# Shaping a minibinder for ribonuclease H

The target is ribonuclease H from Solibacter usitatus, a member of the enzyme family that cuts the RNA strand of RNA–DNA hybrids. Its site combines an acidic pocket, several asparagines and an aromatic patch.

Target sequence: MKKVQLITDGACLGNPGPGGWSAILRFEEQKKELWGCEKQTTNNRMELTAAIEGLRALREKCQVEVVTDSEYVLKGITTWIDGWKRKGWMTAAKKPVINQDLWKLLDEQVNRHQATWTWTKGHASHADNNRCDELATRAAREQSKS

Starting 73-residue minibinder: RWRAVGAHAKDEADLRRKGARLRASLGRDVRLYFTPSGIIFEPDGPPLTRREVKRANDQLSLIFDPPVDLIRE

The two are predicted to dock like this:
């Protein structure tokens, strides 16, 4: 089973507003950069999308270390999601879980691999996270010009 | 101003406690209050930067019944 590192980031100019996402996949000496944008979105949706698209790009089952600077994504996928699935995607306040469309997609992608999750502080010493921020922010800026 | 979509608080006292936690973690004054459309988040002082919005989204989700999304009105 291949060992892959997936580094992700999302950005949004205004919230809601034009957004971008990015992912870097590393396997041995190989690196692949992915990114995309959306006209009207939120930062949390872009953070989720980055992880979804990064995992989706893998053609086979891998052992994946997913690196994110989003505590929202980290806590959701490692802690909150089990409760949401048991409760039919309703919060304790009896409201639909926001962004559940993307949470379901992320759960599906995670289950296709052996994923572990690592948090990193954004725009600090992690070079790949800084590169992801550049790509995601650039994508969002280019979308806002359209 | 911003709306904290998905946020819930039992009553005014609960909202004040959650607000105090949020102010402490963000290091700047913000106000949380009930409206008919939900809970409003209003920062005092200069507008939130993109990084501050991202930080606030994370902290709101940790403090309230997740998930929460901070949406500009």
């Amino acid at each position: 089973m291949k060992k892959v590192q997936l580094i992700t980031d999302g950005a949004c100019l205004g919230n809601p507003g034009p957004g971008g996402w990015s992912a870097i996949l590393r396997f041995e000496e190989q690196k692949k950069e992915l990114w995309g944008c959306e006209k009207q979105t939120t930062n949390n949706r872009m953070e989720l999308t980055a992880a979804i698209e990064g995992l989706r790009a893998l053609r086979e089952k891998c052992q994946v270390e997913v690196v994110t600077d989003s505590e929202y994504v980290l806590k959701g996928i490692t802690t909150w999601i089990d409760g949401w699935k048991r409760k039919g995607w309703m919060t304790a306040a009896k409201k639909p879980v926001i962004n559940q469309d993307l949470w379901k997609l992320l759960d599906e992608q995670v289950n296709r691999h052996q994923a572990t999750w690592t948090w990193t502080k954004g725009h600090a010493s992690h070079a790949d996270n800084n590169r992801c921020d550049e790509l995601a922010t650039r994508a969002a800026r280019e979308q806002s010009k359209s | 101003r911003w709306r904290a979509v998905g946020a819930h608080a039992k009553d005014e006292a609960d909202l004040r406690r959650k607000g105090a936690r949020l102010r402490a973690s963000l290091g700047r004054d913000v106000r949380l209050y009930f409206t008919p459309s939900g809970i409003i988040f209003e920062p005092d002082g200069p507008p939130l930067t993109r990084r501050e919005v991202k930080r606030a989204n994370d902290q709101l989700s940790l403090i309230f019944d997740p998930p929460v999304d901070l949406i500009r009105e």

All structures here, and all gains or losses in binding, are computed rather than measured. Each step mutates the working design, meaning the best binder so far, and is compared with it.

## Step 1: K54N and Q59K

Do K54N and Q59K leave binding unchanged? No, predicted binding goes down.

K54, on the binder's second helix, forms salt bridges with the target's acidic pocket of D9, E47 and D69, while binder Q59 only grazes target E71. The variant cannot be placed reliably. Losing the pocket's positive partner is a plausible cause, and the starting design stays.

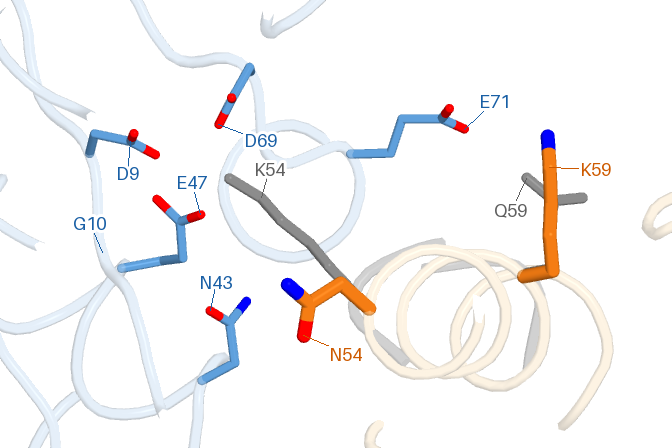
K54N and Q59K, with old side chains gray, new ones orange, and target residues including D9, E47, D69 and E71 blue. These views use one predicted model apiece and draw its polar contacts as dashes; the description keeps to bonds found in a majority of the models.

## Step 2: K54Y and D65L

Judge the K54Y and D65L variant: does binding drop? Yes, it is predicted to drop sharply.

Tyrosine cannot replace the salt bridges of binder K54, and the binder's loop residue D65 has no stable contact to lose. No dependable complex emerges, so either mutation may contribute.

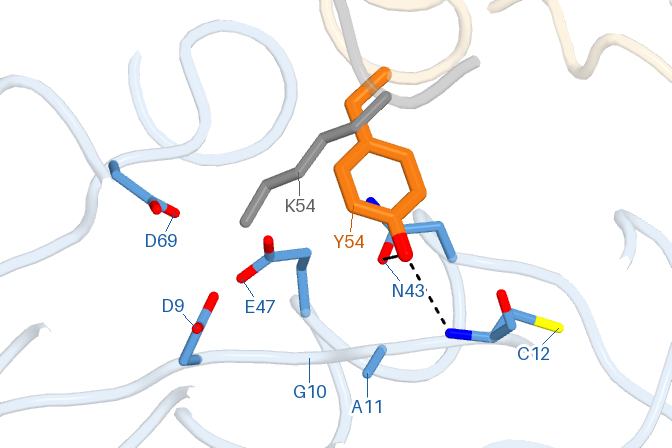
K54Y with target D9, C12, E47 and D69.

## Step 3: K54L and D58I

What's the verdict on K54L and D58I? Unfavourable, with much weaker predicted binding.

Binder D58, a helical turn from K54, hydrogen-bonds to the backbone of target E71 and Y72. The variant's position is uncertain, but hydrocarbon side chains can supply neither those bonds nor the lysine's salt bridges.

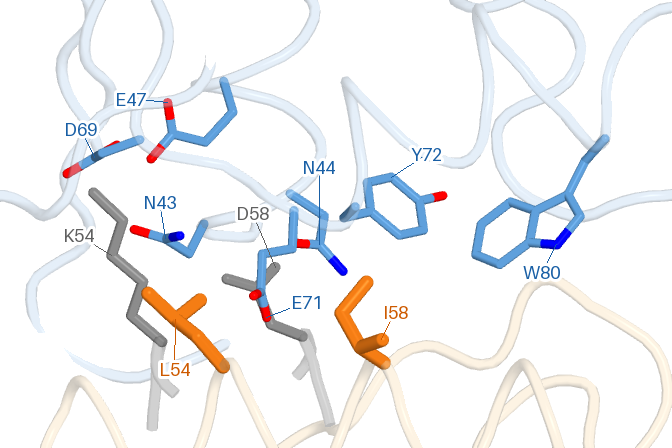
K54L and D58I with target E47, D69, E71 and Y72.

## Step 4: N57S and I71V

Do N57S and I71V leave binding unchanged? No, predicted binding rises greatly, and both mutations enter the working design.

On the binder's second helix, N57 rests against target N44, whereas S57 makes a backbone hydrogen bond with it. On the binder's fourth strand, V71 meets target P16 as isoleucine does.

Binder K54 gains a hydrogen bond to the target's G10 backbone, and binder D58 to target S70, although binder D69 loses its bonds to target N44 and N99. The smaller serine may let the helix settle better, but its effect cannot be separated from the valine's.

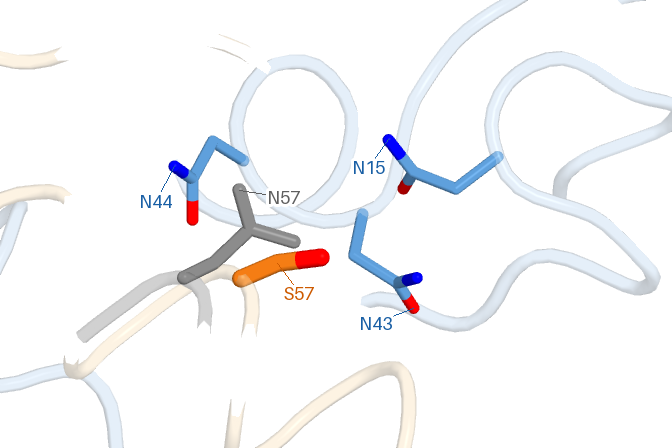
N57S with target N15, N43 and N44.

## Step 5: K54D and L62F

Judge K54D with L62F: does binding drop? Yes, computed binding falls steeply.

Aspartate reverses the charge facing the target's acidic pocket, probably causing repulsion. Phenylalanine enlarges binder L62, a helix residue lying against target E71, K75 and W80. Where the new side chains settle is unresolved.

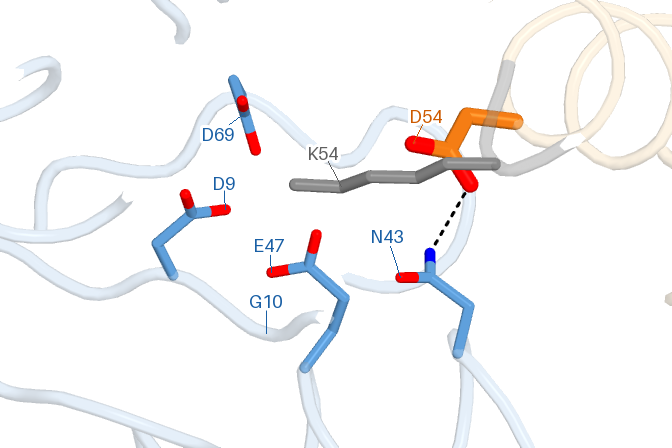
K54D with target D9, E47 and D69.

## Step 6: S57T and P66D

What's the verdict on S57T and P66D? Unfavourable: modelled binding weakens.

Binder T57 only brushes target N44, losing the backbone hydrogen bond. In the binder's loop, D66 keeps proline's contact with target T91, and its neighbour D65 gains a salt bridge to target K75. Threonine's extra methyl may unsettle the helix enough to outweigh that gain.

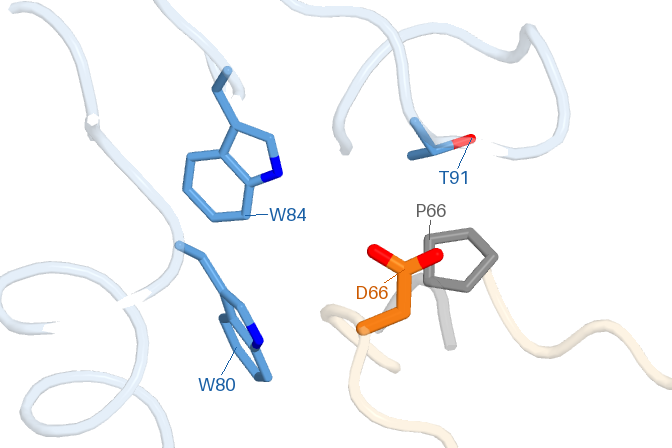
P66D with target W80, W84 and T91.

## Step 7: W2F and D69F

Do W2F and D69F leave binding unchanged? No, it is expected to fall a long way.

W2, on the binder's first strand, leans on target N15, while binder D69, on the fourth, skims target I98. No trustworthy arrangement is found. Either a smaller ring at position 2 or a bulky one near the target's asparagines could be responsible.

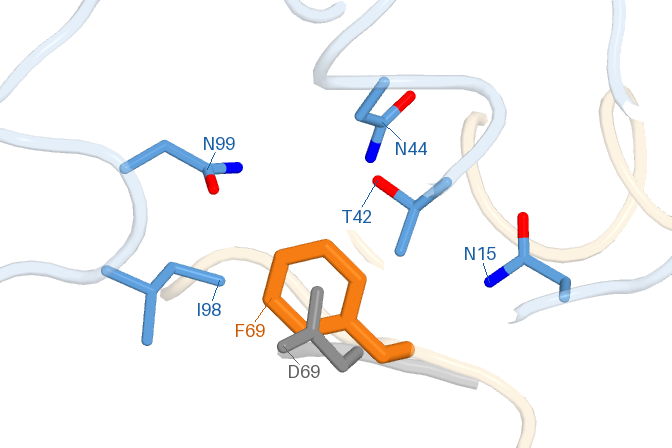
D69F, overlaid on the earlier design's pose, with target N44, I98 and N99.

## Step 8: W2Y and Y33F

Judge the W2Y and Y33F variant: does binding drop? Yes, predicted binding drops heavily.

Binder W2, which contacts target N15, again becomes a smaller aromatic, and again the complex is uncertain. Y33, on the binder's second strand, has no lasting target contact. Suspicion falls on losing tryptophan, though Y33 might support the fold.

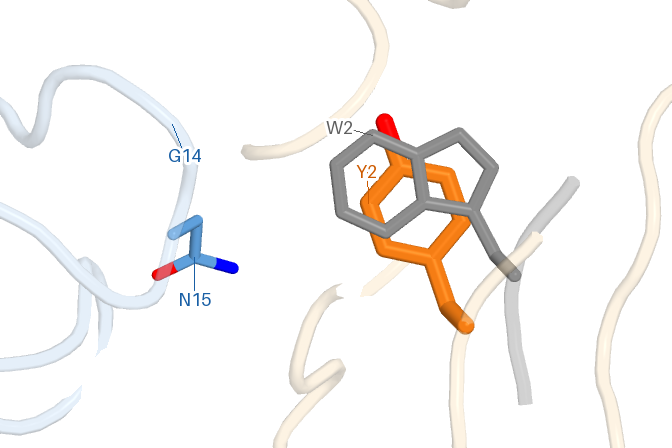
W2Y with target G14 and N15.

## Step 9: R51L and S61L

What's the verdict on R51L and S61L? Unfavourable, with far weaker computed binding.

Both sit on the second helix. Binder R51 touches target H123 and forms a salt bridge with target D133, while binder S61 lies against target Y72. Leucine removes the former's charge and may crowd the latter's space, though no reliable structure shows this.

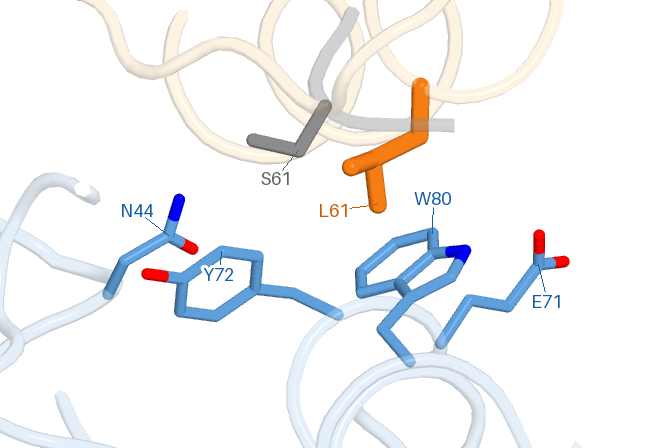
S61L with target N44, E71, Y72 and W80.

## Step 10: D14E and P66E

Do D14E and P66E leave binding unchanged? No, predicted binding goes up, and both are carried forward.

Position 14, on the binder's first helix, has no stable target contact before or after. Binder E66 trades proline's contact with target T91 for a light touch on target W80. Binder D65 gains a hydrogen bond to that tryptophan, and binder S57 now bonds to target N44 through its side chain. The loop may sit more comfortably without proline, but the mutated residues' own contacts do not explain the gain.

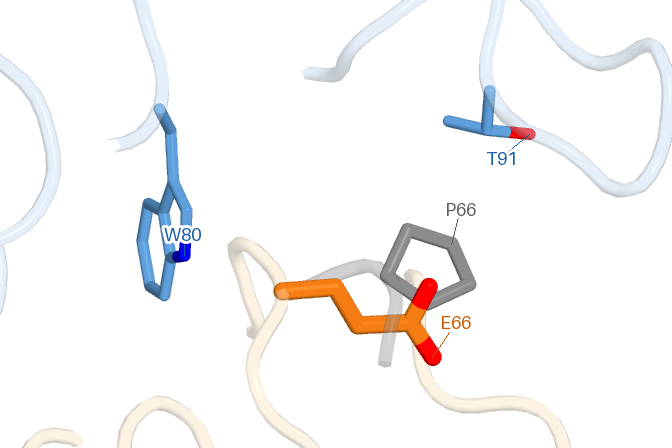
P66E with target W80 and T91.

## Step 11: R51H and E66F

Judge R51H with E66F: does binding drop? Yes, modelled binding drops substantially.

Binder H51 keeps arginine's hydrogen bond and packing with target H123 but lacks its salt bridge to target D133. Binder F66 shifts from target W80 to T91, and binder Q59 loses a hydrogen bond to target E71. Histidine is shorter and mostly neutral, so lost charge may matter, as in step 9.

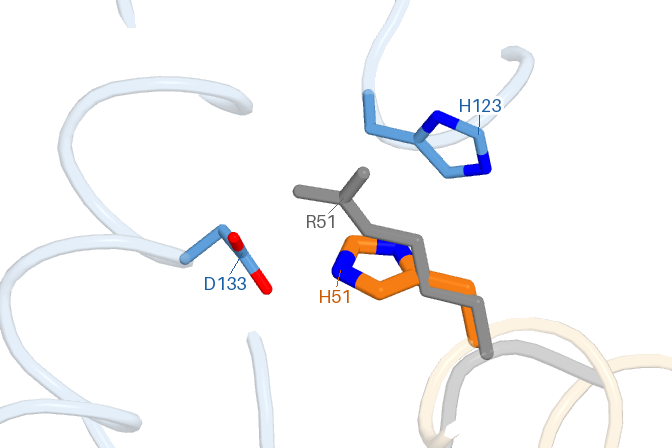
R51H with target H123 and D133.

## Step 12: P67M and V71N

What's the verdict on P67M and V71N? Unfavourable: predicted binding is much weaker.

The binder's loop residue P67 nestles among target Y72, W80, W84 and I98. Methionine replaces its compact ring with a flexible chain, while asparagine offers target P16 a polar partner in place of valine. Both could loosen the fit, although the new contacts are unknown.

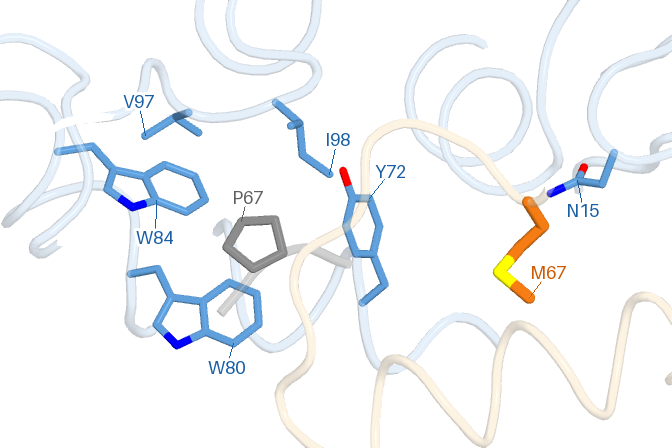
P67M, overlaid on the earlier design's pose, with target Y72, W80, W84 and I98.

## Step 13: H8Y and P67W

Do H8Y and P67W leave binding unchanged? No, computed binding falls sharply.

H8, in a binder loop, rests on target A93 and K95. Both mutations add bulk, and the variant finds no convincing placement. Tryptophan may be too large for proline's niche in the aromatic patch.

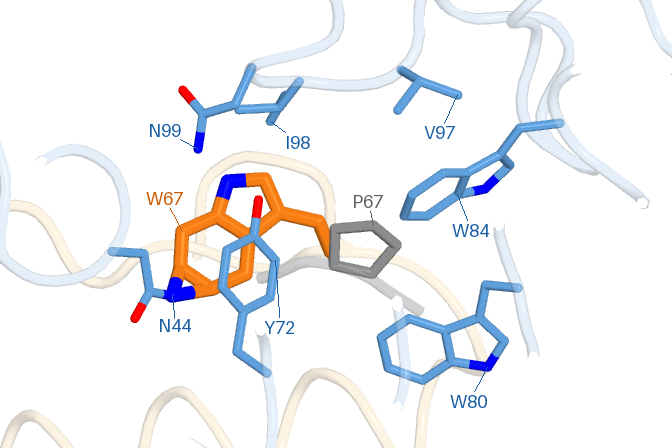
P67W with target Y72, W80, W84 and I98.

## Step 14: K54E and D69L

Judge the K54E and D69L variant: does binding drop? Yes, a large drop is predicted.

Glutamate brings negative charge toward the acidic pocket. Leucine cannot make the hydrogen bonds to target N44 and N99 that binder D69 has regained in the working design. Both are plausible costs, though the bound structure is unclear.

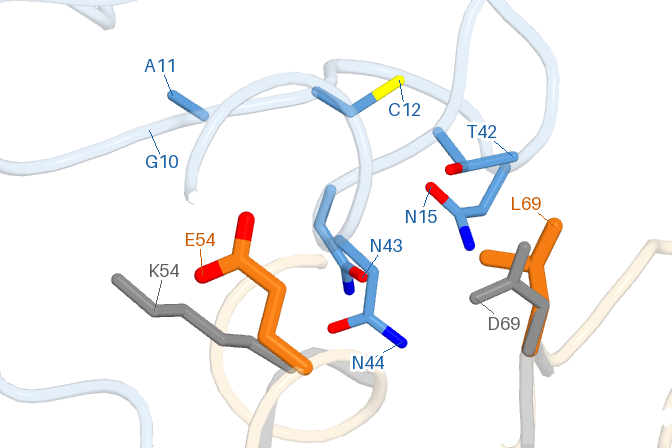
K54E and D69L, overlaid on the earlier design's pose, with target G10, N15, N43 and N44.

## Step 15: S57E and D69Y

What's the verdict on S57E and D69Y? Unfavourable, with far weaker binding expected.

Binder S57 and D69 both hydrogen-bond to target N44. Larger replacements probably disrupt this close polar network, but there is no dependable model of their contacts.

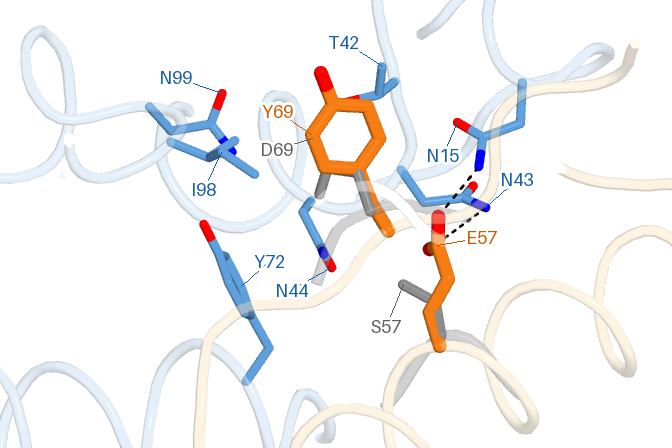
S57E and D69Y with target N15, N44, I98 and N99.

## Step 16: K54Y and V71N

Do K54Y and V71N leave binding unchanged? No, predicted binding goes down.

Binder Y54 hydrogen-bonds to the target's C12 backbone and touches target N43, apparently too little to replace the salt bridges. Binder N71 still meets target P16. The loss is milder than in steps 2 and 12, hinting that D65L and P67M add to the damage there, although effects need not be additive.

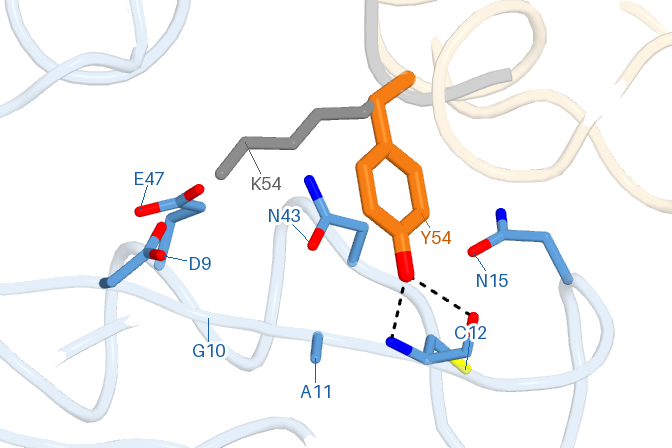
K54Y with target D9, C12, N43 and E47.

## Step 17: S61F and P67M

Judge S61F with P67M: does binding drop? Yes, modelled binding drops steeply.

Binder S61 lightly touches target Y72 and W80, the same rings that cradle binder P67. Enlarging both residues may overfill this patch, though how the variant would sit remains uncertain.

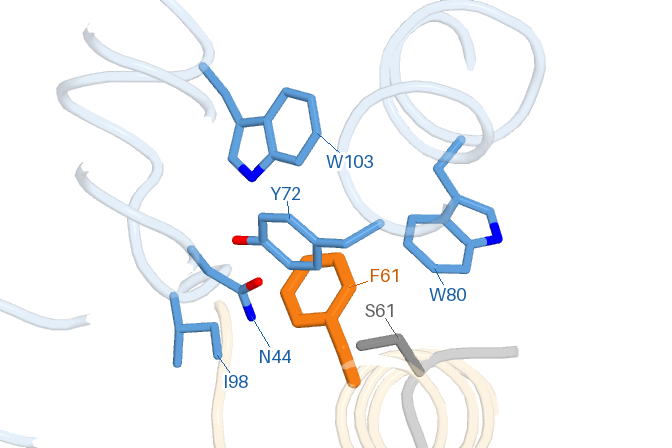
S61F, overlaid on the earlier design's pose, with target Y72, W80 and I98.

## Step 18: V53A and E66L

What's the verdict on V53A and E66L? Unfavourable, with weaker predicted binding.

V53, on the binder's second helix, presses against target N15. Alanine loses that contact, as does binder W2, while binder L66 merely grazes target W80 and T91. Reduced packing around the target's N15 is the likelier cost.

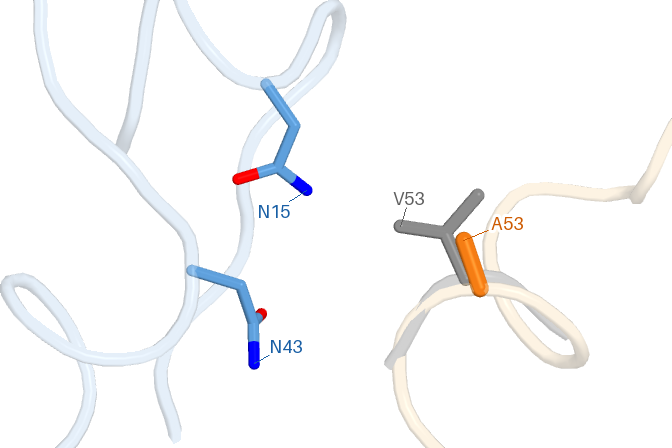
V53A with target N15 and N43.

## Step 19: S61N and P67I

Do S61N and P67I leave binding unchanged? No, computed binding falls greatly.

Asparagine enlarges binder S61 beside target Y72 and W80. Isoleucine keeps binder position 67 nonpolar, yet no reliable complex results, suggesting that the aromatic patch needs a particular shape as well as hydrophobicity.

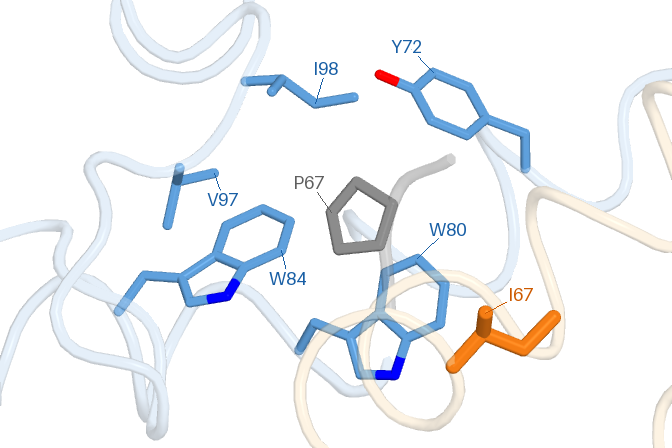
P67I, overlaid on the earlier design's pose, with target Y72, W80, W84 and I98.

## The design with D14E, N57S, P66E and I71V

The best design comes from step 10 and is predicted to bind far better than the start.

Its sequence: RWRAVGAHAKDEAELRRKGARLRASLGRDVRLYFTPSGIIFEPDGPPLTRREVKRASDQLSLIFDEPVDLVRE

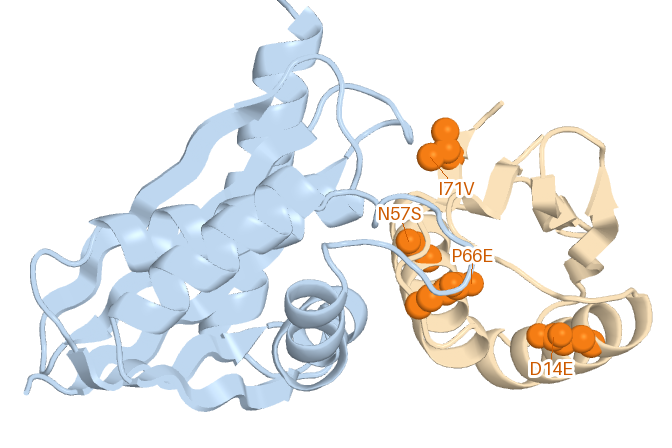
The whole final complex, with the target pale blue, the binder pale orange, and side chains that differ from the start as orange spheres.

## What this target wants

Because mutations come in pairs, preferences at single positions are inferences. On the binder's second helix, the predictions favour positive charge: lysine at 54 for the target's D9, E47 and D69, and arginine at 51 for its H123 and D133. They also favour short hydrogen-bonding side chains, with binder S57 and D69 meeting target N44, and binder D58 meeting the target backbone at E71 and Y72.

For packing, they favour a compact proline at binder position 67 and a small residue at 61 against the aromatic patch. Binder W2 and V53 cover target N15, which also hydrogen-bonds to the backbone of the binder's fourth strand, where V71 meets target P16.

The changes to avoid, by these predictions, are neutral or acidic residues at binder position 54, loss of charge at 51, added bulk at 57, 61, 67 or 69, and smaller side chains at 2 or 53.